# Designing a minibinder against the sulfurtransferase TusA

The binder covers a patch of TusA, a sulfurtransferase from Alphaproteobacteria, where a loop meets two helical stretches. Nonpolar side chains lie alongside charged and polar ones on this surface. The binder is a helical protein of 73 residues. All structures and effects described here come from computational predictions evaluated at the interface, not from measurements.

Target sequence: MKYAVENKEIILDTSGTECPIPVLKARKLSQNLKDGCIVKVIATDPLAEVDFKHYCEQSQYIYLDCKKEKEKFIIRYKFKKKSS

Starting binder sequence: SALDDMKAKARAFMESDDMTARSFRRLMADFRREHPRAYNREIARERRRYPEVHSLFGLEFPFFLRLLALIDQ

The two are predicted to dock like this:
Amino acid sequence: MKYAVENKEIILDTSGTECPIPVLKARKLSQNLKDGCIVKVIATDPLAEVDFKHYCEQSQYIYLDCKKEKEKFIIRYKFKKKSS
Amino acid sequence: SALDDMKAKARAFMESDDMTARSFRRLMADFRREHPRAYNREIARERRRYPEVHSLFGLEFPFFLRLLALIDQ
């Protein structure tokens, strides 16, 4: 699983993948995230915005925004770790 | 049980190196074929939670996320 850190944000690039894969990659990434971190998802599938809103609602994360840059969608949300 | 089998296969899918939209759809088709009663029960549960969703894919995704949550317990 590949990701990077920039400006205290976790960057997950899902370019070239289709629904539901961007969210599933984010779900896999969550196993290594610290509570409260911001995840910045780069996506090329236009359905990713809706999928991540749903994912955040179901997971009780905080959806922040989605911006279109050039030909990509930049989705940001705040990860919340659950007690296990 | 049907649920245990679906959980094991969901775990294997997430651990694979080849997660694609096609392989996800194949996995869902396998669930429906191998465990039709359990699959339909779980999809009906998601349909009650999301009554505005009319596509099967739109319900399979939240079902799959719930399977993953059960694995983490």

The target's loop presents Glu18, Cys19 and Pro20, the following helix presents Val23, Leu24, Arg27 and Lys28, and the other helical stretch presents His54, Tyr55 and Gln58. The starting binder lays its fourth helix across them, with further contacts from Met14 in its first helix, Ala21 and Phe24 in its second, and Tyr50 in a loop.

1. Against the target, the p.Arg47Lys form is predicted to perform on a par with the starting design. Position 47 lies in the binder's third helix, and neither positively charged side chain makes a lasting contact with the target, which probably explains the tolerance. Elsewhere, binder Met19 gains contact with target Lys25, while binder Phe61 loses target Leu24. The starting design stays.

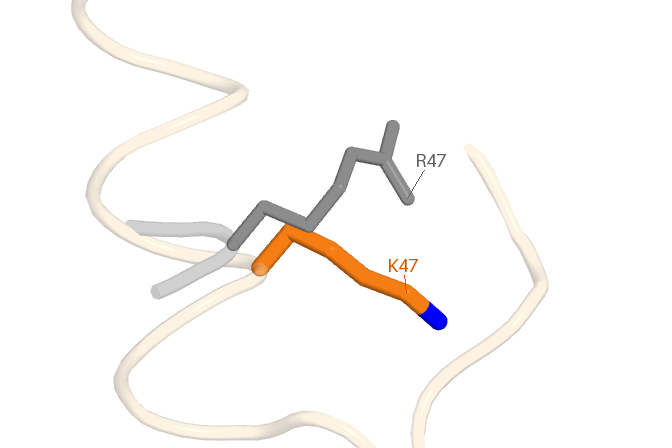
The p.Arg47Lys site, with the old side chain gray and the new one orange; target residues, blue in close-ups, are too distant to be drawn here. Here and below, any dashes link polar atoms that lie close in one sampled model; the text goes by what most predictions agree on, which may be fewer bonds.

2. With p.Ala21Ile and p.Phe61Trp, predicted binding weakens. Beforehand, binder Ala21 rests against target Glu18, and Phe61, in the binder's fourth helix, nestles among target Pro20, Val23, Leu24 and His54. The variant cannot be placed reliably on the target. Both replacements add bulk, so crowding is plausible, but neither can be blamed separately. Both are dropped.

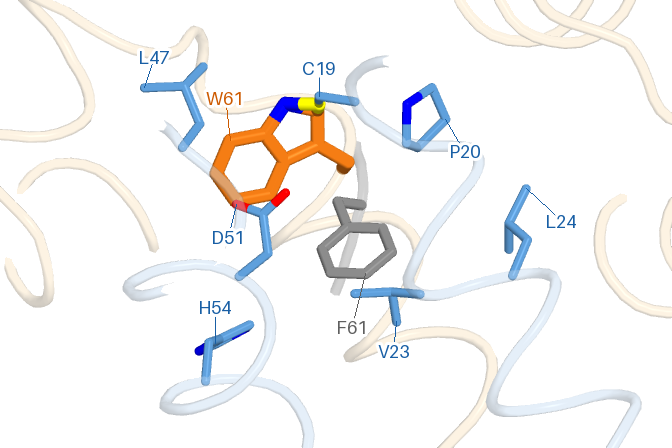
The p.Phe61Trp site with target Cys19, Pro20, Val23, Leu24, Leu47, Asp51 and His54.

3. Binding after p.Leu68Pro is predicted to be weaker. Leu68, in the binder's fourth helix, lies against target Arg27 and shares a backbone hydrogen bond with it. The proline variant has no dependable bound arrangement. Proline lacks the amide hydrogen that helical bonding requires, so it may distort this helix as well as remove the leucine's packing. Leu68 stays.

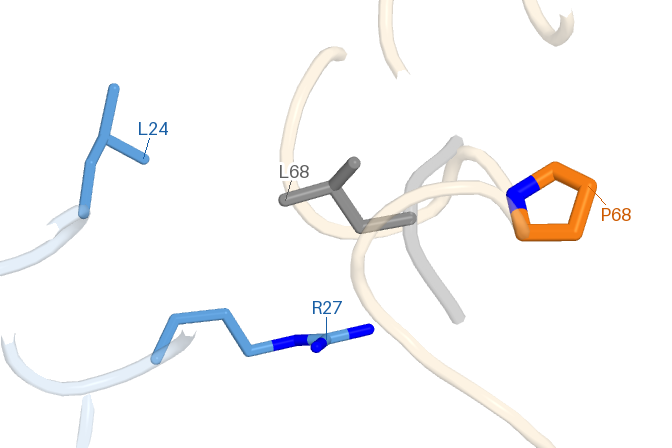
The p.Leu68Pro variant laid onto the earlier design's pose, with target Leu24 and Arg27.

4. Let's talk about p.Tyr50Leu. It leaves predicted binding about the same. The binder's loop tyrosine leans on target His54, whereas leucine finds no consistent partner, and the backbone hydrogen bond between binder Pro62 and target Gln58 also disappears. These contacts seem to contribute little in this design. The mutation is not carried forward.

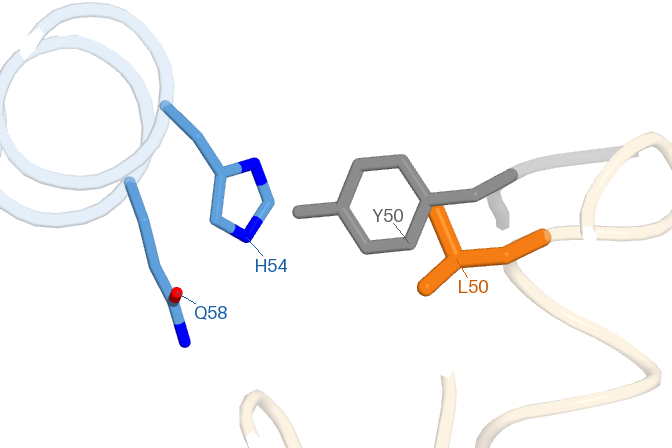
The p.Tyr50Leu site with target His54 and Gln58.

5. The complex formed by the target and the binder bearing p.Phe13Ile and p.Pro62Leu is predicted to be tighter than with the starting design. In the first helix, Phe13 only grazes target Ile21 and Leu24, and Ile13 has no lasting contact. In the fourth, Leu62 keeps the proline's packing against target His54 but loses its backbone hydrogen bond to Gln58. Binder Tyr50, Phe61 and Phe64 gain target Glu57, Cys19 and Pro20, respectively, while binder Met14 loses target Leu24 and Lys28, and binder Phe57 loses target Pro20. Replacing proline may let the helix settle differently, though the trial does not separate the mutations. Both are carried forward.

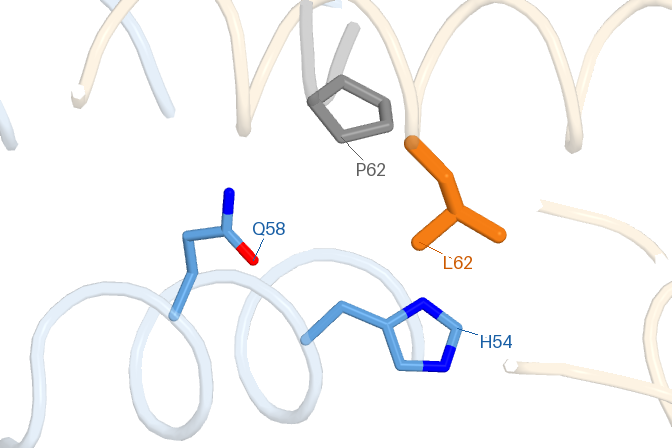
The p.Pro62Leu site with target His54 and Gln58.

6. Against the target, the form with p.Phe64Trp, p.Arg66Leu and p.Leu68Met is predicted to perform far worse than the best design so far. All three sit in the fourth helix, where Phe64 covers target Pro20 and Leu24, Arg66 brushes target Gln58, and Leu68 meets target Leu24 and Arg27. The new contacts are unknown because the variant's placement is uncertain. Reshaping the side chains around target Leu24 may spoil a close fit. None of the mutations is kept.

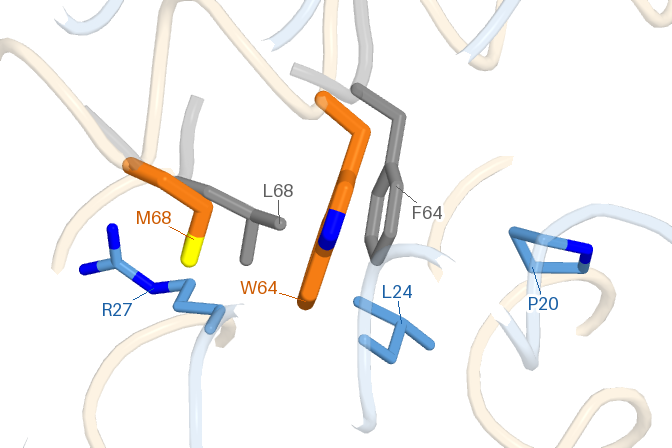
The p.Phe64Trp and p.Leu68Met sites with target Pro20, Leu24 and Arg27.

7. With p.Leu62Arg, p.Phe64Ile and p.Leu65Glu, modelled binding weakens. Arg62 retains packing against target His54 and adds a hydrogen bond to it. Glu65, also in the fourth helix, trades the leucine's packing against target His54 and Tyr55 for a hydrogen bond to His54. Ile64 loses the phenylalanine's hold on target Pro20 and Leu24. Binder Phe57 regains target Pro20, but binder Tyr50 and Leu68 part from target Glu57 and Leu24, respectively. The new hydrogen bonds apparently do not repay the lost nonpolar contact, and the set is discarded.

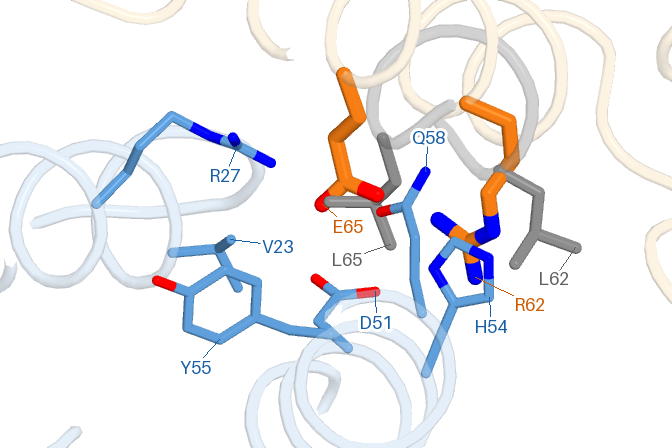
The p.Leu65Glu and p.Leu62Arg sites with target residues including His54, Tyr55 and Gln58.

8. Binding after p.Ala21Gln, p.Phe57Val and p.Leu62Gln is computed to be weaker. The original side chains touch target Glu18, Cys19 and His54, respectively, and no trustworthy complex emerges for the variant. Glutamine puts a polar amide at two formerly nonpolar contacts, which could be costly if it is buried without a partner, but the cause remains unresolved. The best design so far is unchanged.

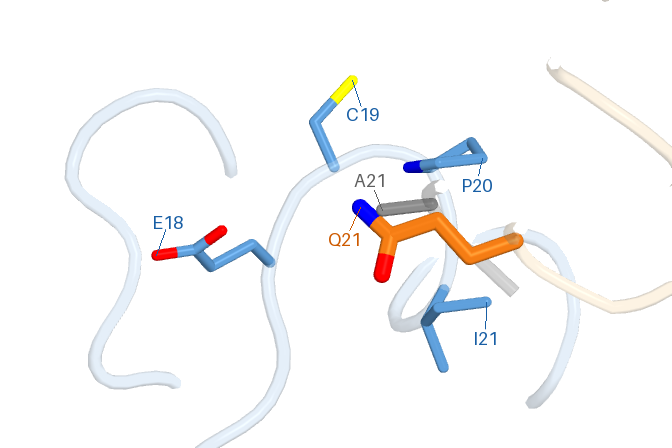
The p.Ala21Gln site with target Glu18, Cys19, Pro20 and Ile21.

9. Consider p.Phe24His and p.Tyr50Arg. Together they hurt predicted binding. His24 lies against target Pro20 as the phenylalanine does, and Arg50 turns the tyrosine's packing against target Glu57 into a salt bridge. Binder Leu65 also gains a backbone hydrogen bond to target Gln58. The contacts alone do not explain the decline, although a polar histidine may suit the proline ring less well, and exposed salt bridges often add little. Neither mutation is retained.

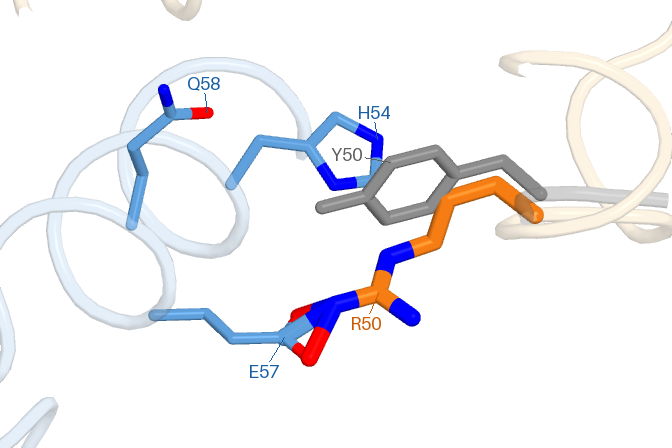
The p.Tyr50Arg site with target His54, Glu57 and Gln58.

10. The complex with the binder bearing p.Leu65Ile and p.Ile71Leu is expected to be looser than with the best design so far. Leu65 sits against target His54 and Tyr55, while Ile71, near the end of the same helix, only skims target Arg27. The variant's position on the target is uncertain. Isoleucine branches closer to the backbone than leucine, so shape may matter at position 65, though the other swap could contribute. Both are set aside.

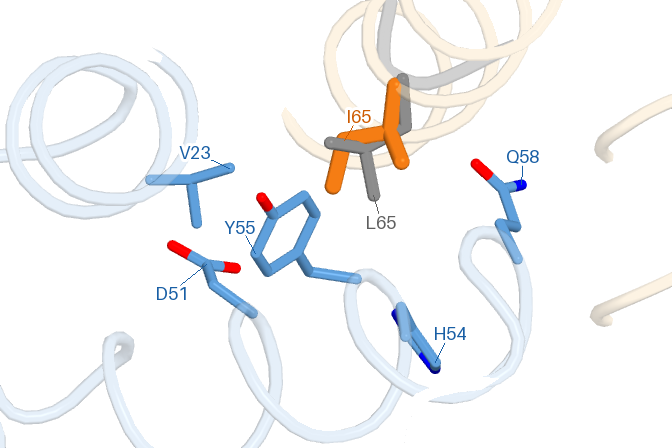
The p.Leu65Ile site with target Val23, Asp51, His54, Tyr55 and Gln58.

11. Against the target, the p.Ala69Gln form is predicted to perform better than the best design so far. Ala69, in the fourth helix, has only glancing contact with target Gln58, and the longer glutamine lightly reaches both Gln58 and Ser59. Binder Tyr50 also gains a hydrogen bond to target Gln58. An amide plausibly suits this polar edge, although the benefit may be partly indirect. Here the credit belongs to a single mutation, and it is carried forward.

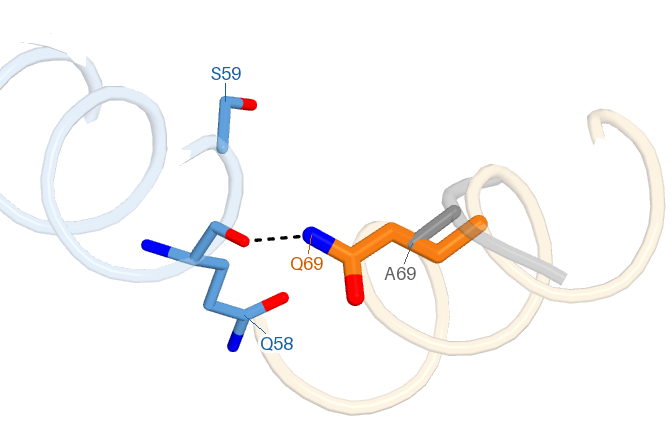
The p.Ala69Gln site with target Gln58 and Ser59.

12. With p.Arg49Lys, p.Leu65Ser and p.Gln69Thr, predicted binding weakens sharply. Arg49, in the third helix, just reaches target Gln58, and Gln69 brushes target Gln58 and Ser59. Leu65 is more firmly seated, against target His54, Tyr55 and Gln58. The variant yields no reliable complex. Exchanging that leucine for a small polar serine is a reasonable suspect, but the helpful glutamine is removed too. All three mutations are dropped.

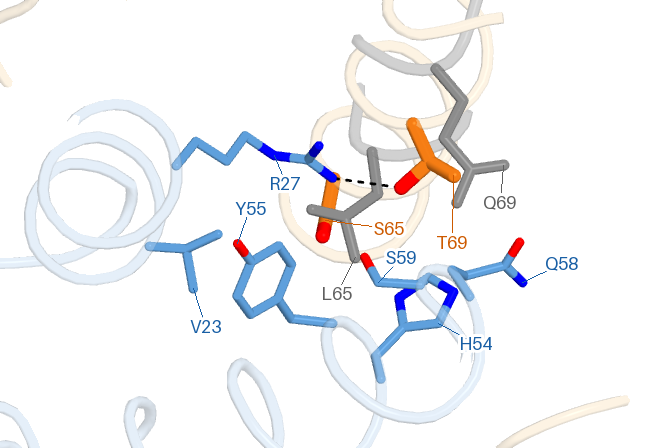
The p.Leu65Ser and p.Gln69Thr sites with target residues including His54, Tyr55, Gln58 and Ser59.

13. Binding after p.Phe57His and p.Gln69Ala is modelled as weaker. Phe57, in the fourth helix, contacts target Cys19 and Leu47, whereas histidine keeps only Cys19. Ala69 gives up the glutamine's light touch on target Gln58 and Ser59, and Gln58 also loses its hydrogen bond with binder Tyr50 and its packing with binder Leu65. Undoing trial 11 could account for the decline, so this says little about position 57. Neither mutation is kept.

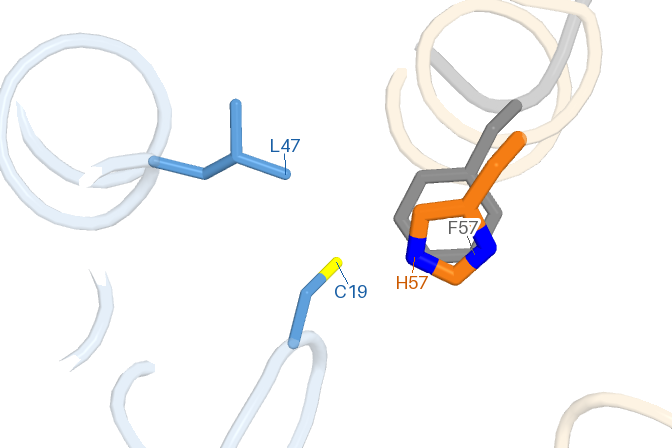
The p.Phe57His site with target Cys19 and Leu47.

14. Let's talk about p.Met14Ala and p.Phe61Leu. Together they greatly hurt predicted binding. In the best design so far, Met14 rests on target Arg27, and Phe61 spans target Cys19, Pro20, Val23 and Asp51. Both replacements are smaller and may leave gaps, though the variant cannot be positioned well enough to tell. Met14 and Phe61 stay.

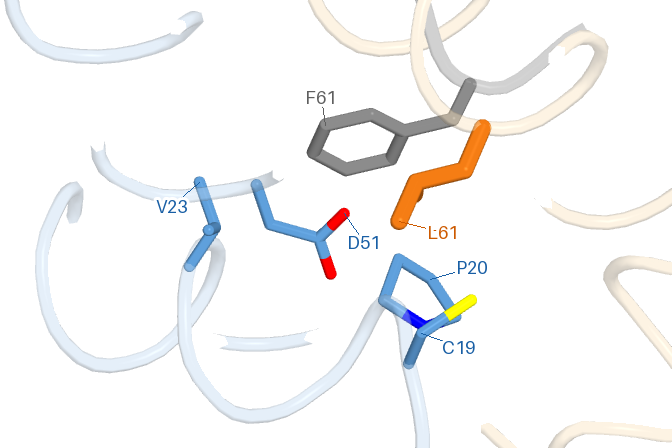
The p.Phe61Leu site with target Cys19, Pro20, Val23 and Asp51.

15. The complex with the binder bearing p.Val53Ile and p.Leu62Met is predicted to be far looser than with the best design so far. The binder's loop residue Val53 hardly reaches target His54, while isoleucine presses against it. Met62 keeps the leucine's contact with His54 and adds packing and a backbone hydrogen bond to target Gln58. Meanwhile, binder Leu65 loses target His54, and binder Met14 loses target Arg27. Competition for room around His54 is possible, but the contacts do not explain so large a decline. The pair is discarded.

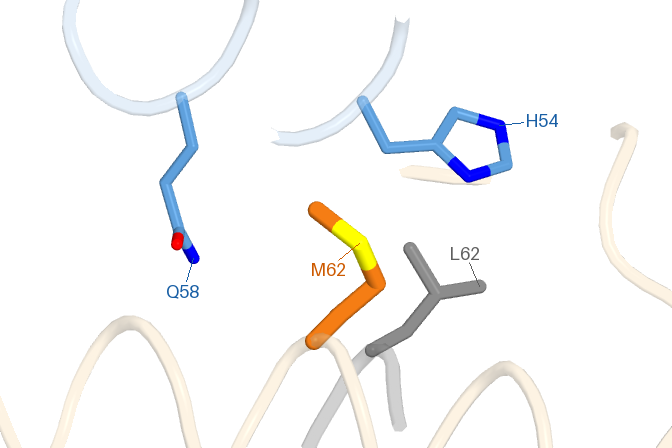
The p.Leu62Met site with target His54 and Gln58.

16. Against the target, the form with p.Phe57Asp and p.Phe61Val is computed to perform far worse than the best design so far. Asp57 loses the ring's contacts with target Cys19 and Leu47. Val61 still meets target Cys19 and Pro20 but no longer reaches Val23 or Asp51. Binder Leu65 takes up those residues and leaves target Tyr55 and Gln58, and binder Tyr50 loses its hydrogen bond to Gln58. This suggests that the interface shifts to fill the space vacated by Phe61. Neither mutation is retained.

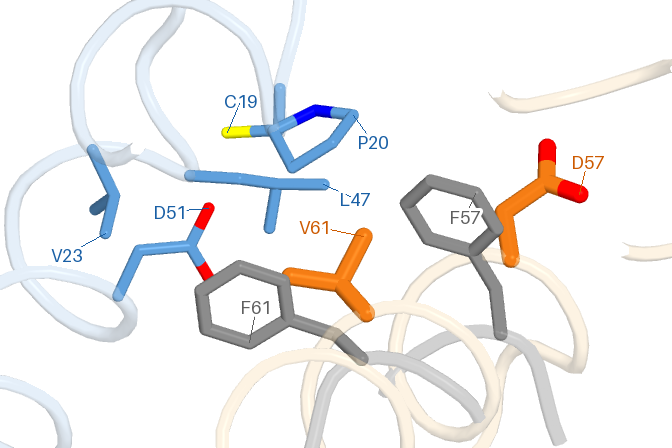
The p.Phe61Val and p.Phe57Asp sites with target Cys19, Pro20, Val23, Leu47 and Asp51.

17. With p.Lys7Leu, p.Ile13Phe and p.Glu52Ser, predicted binding improves. Position 7, in the first helix, has no persistent target contact with either side chain. The restored Phe13 grazes target Leu24, unlike isoleucine, and Ser52 loses the loop glutamate's faint contact with target His54. Binder Met14 recovers target Leu24 and its backbone hydrogen bond to Lys28, and binder Met19 gains target Lys25. In exchange, binder Asp17 loses a salt bridge to target Lys28, and binder Phe61 and Leu65 lose target Cys19 and His54, respectively. The first helix may sit more favorably, though no single mutation can be credited. All three are carried forward.

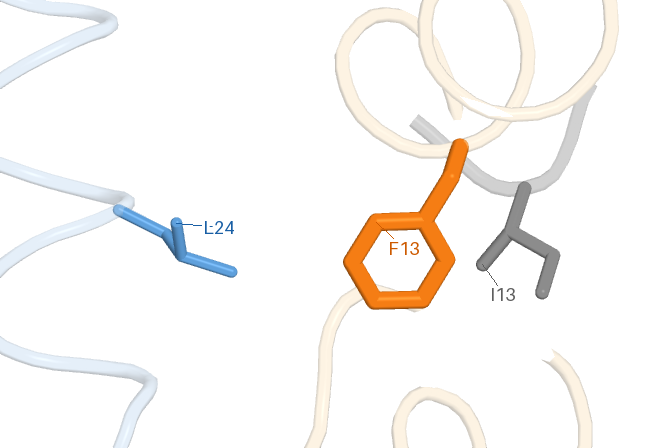
The p.Ile13Phe site with target Leu24.

18. Binding after p.Ser52Glu and p.Phe57Asn is predicted to be stronger. Glu52 recovers the faint contact with target His54 that serine lacks. Asn57 gives up the phenylalanine's packing against target Cys19 and Pro20 and finds no regular partner. These contacts do not explain the gain, but they suggest that a ring at position 57 is dispensable in this setting. Both mutations are kept.

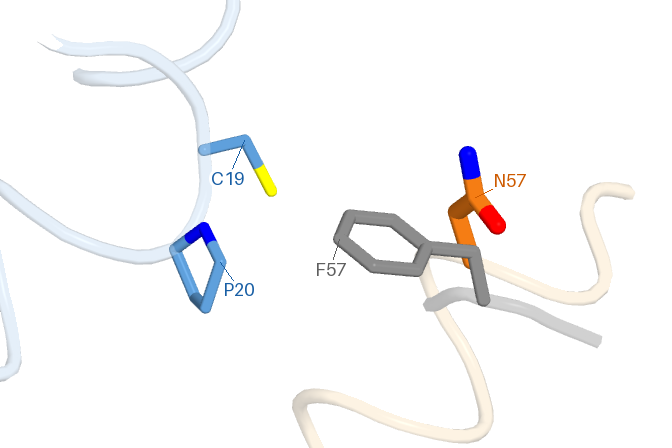
The p.Phe57Asn site with target Cys19 and Pro20.

The design from trial 18 is the best overall, with a confidently modelled interface and far better predicted binding than the start. Positions 13 and 52 have returned to their original residues, so the net mutations are p.Lys7Leu, p.Phe57Asn, p.Pro62Leu and p.Ala69Gln.

Final binder sequence: SALDDMLAKARAFMESDDMTARSFRRLMADFRREHPRAYNREIARERRRYPEVHSLNGLEFLFFLRLLQLIDQ

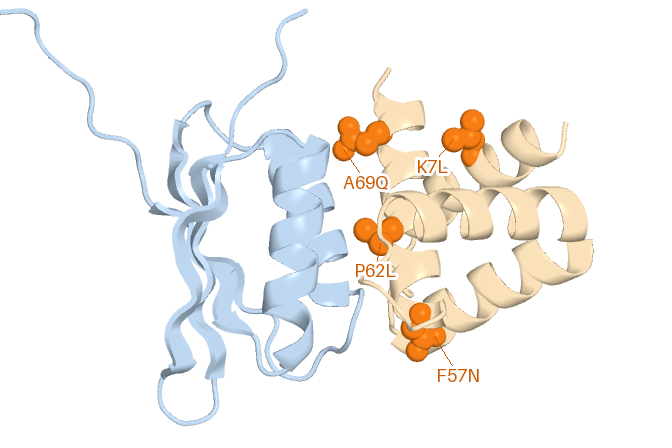
The whole final complex, with the target pale blue, the binder pale orange and the side chains that differ from the start as orange spheres.

For this surface of TusA, the predictions favor a closely fitted nonpolar face on the binder's fourth helix. That means phenylalanine at 61 against target Pro20, Val23 and Asp51, and phenylalanine at 64 against target Leu24. Leucines complete the face, with 62 against target His54, 65 against Tyr55 and Gln58, and 68 against Arg27. Binder Met14, Met19 and Phe24 add nonpolar cover around target Leu24.

At the edges, the favored design has polar partners. Binder Gln69 hydrogen bonds to target Ser59, binder Tyr50 hydrogen bonds to target Gln58, and binder Asp72 forms a salt bridge with target Arg27. Of these, only the glutamine has a predicted benefit shown in isolation. Binder position 57 need not be aromatic.

The predictions disfavor proline at binder position 68, resizing the rings at 61 and 64, and replacing the leucines at 62 and 65, even with similar nonpolar side chains. Apart from the proline, those warnings rest on combined mutations and remain tentative for any one position. Overall, the predictions favor preserving the central packing over trading it for extra polar contacts.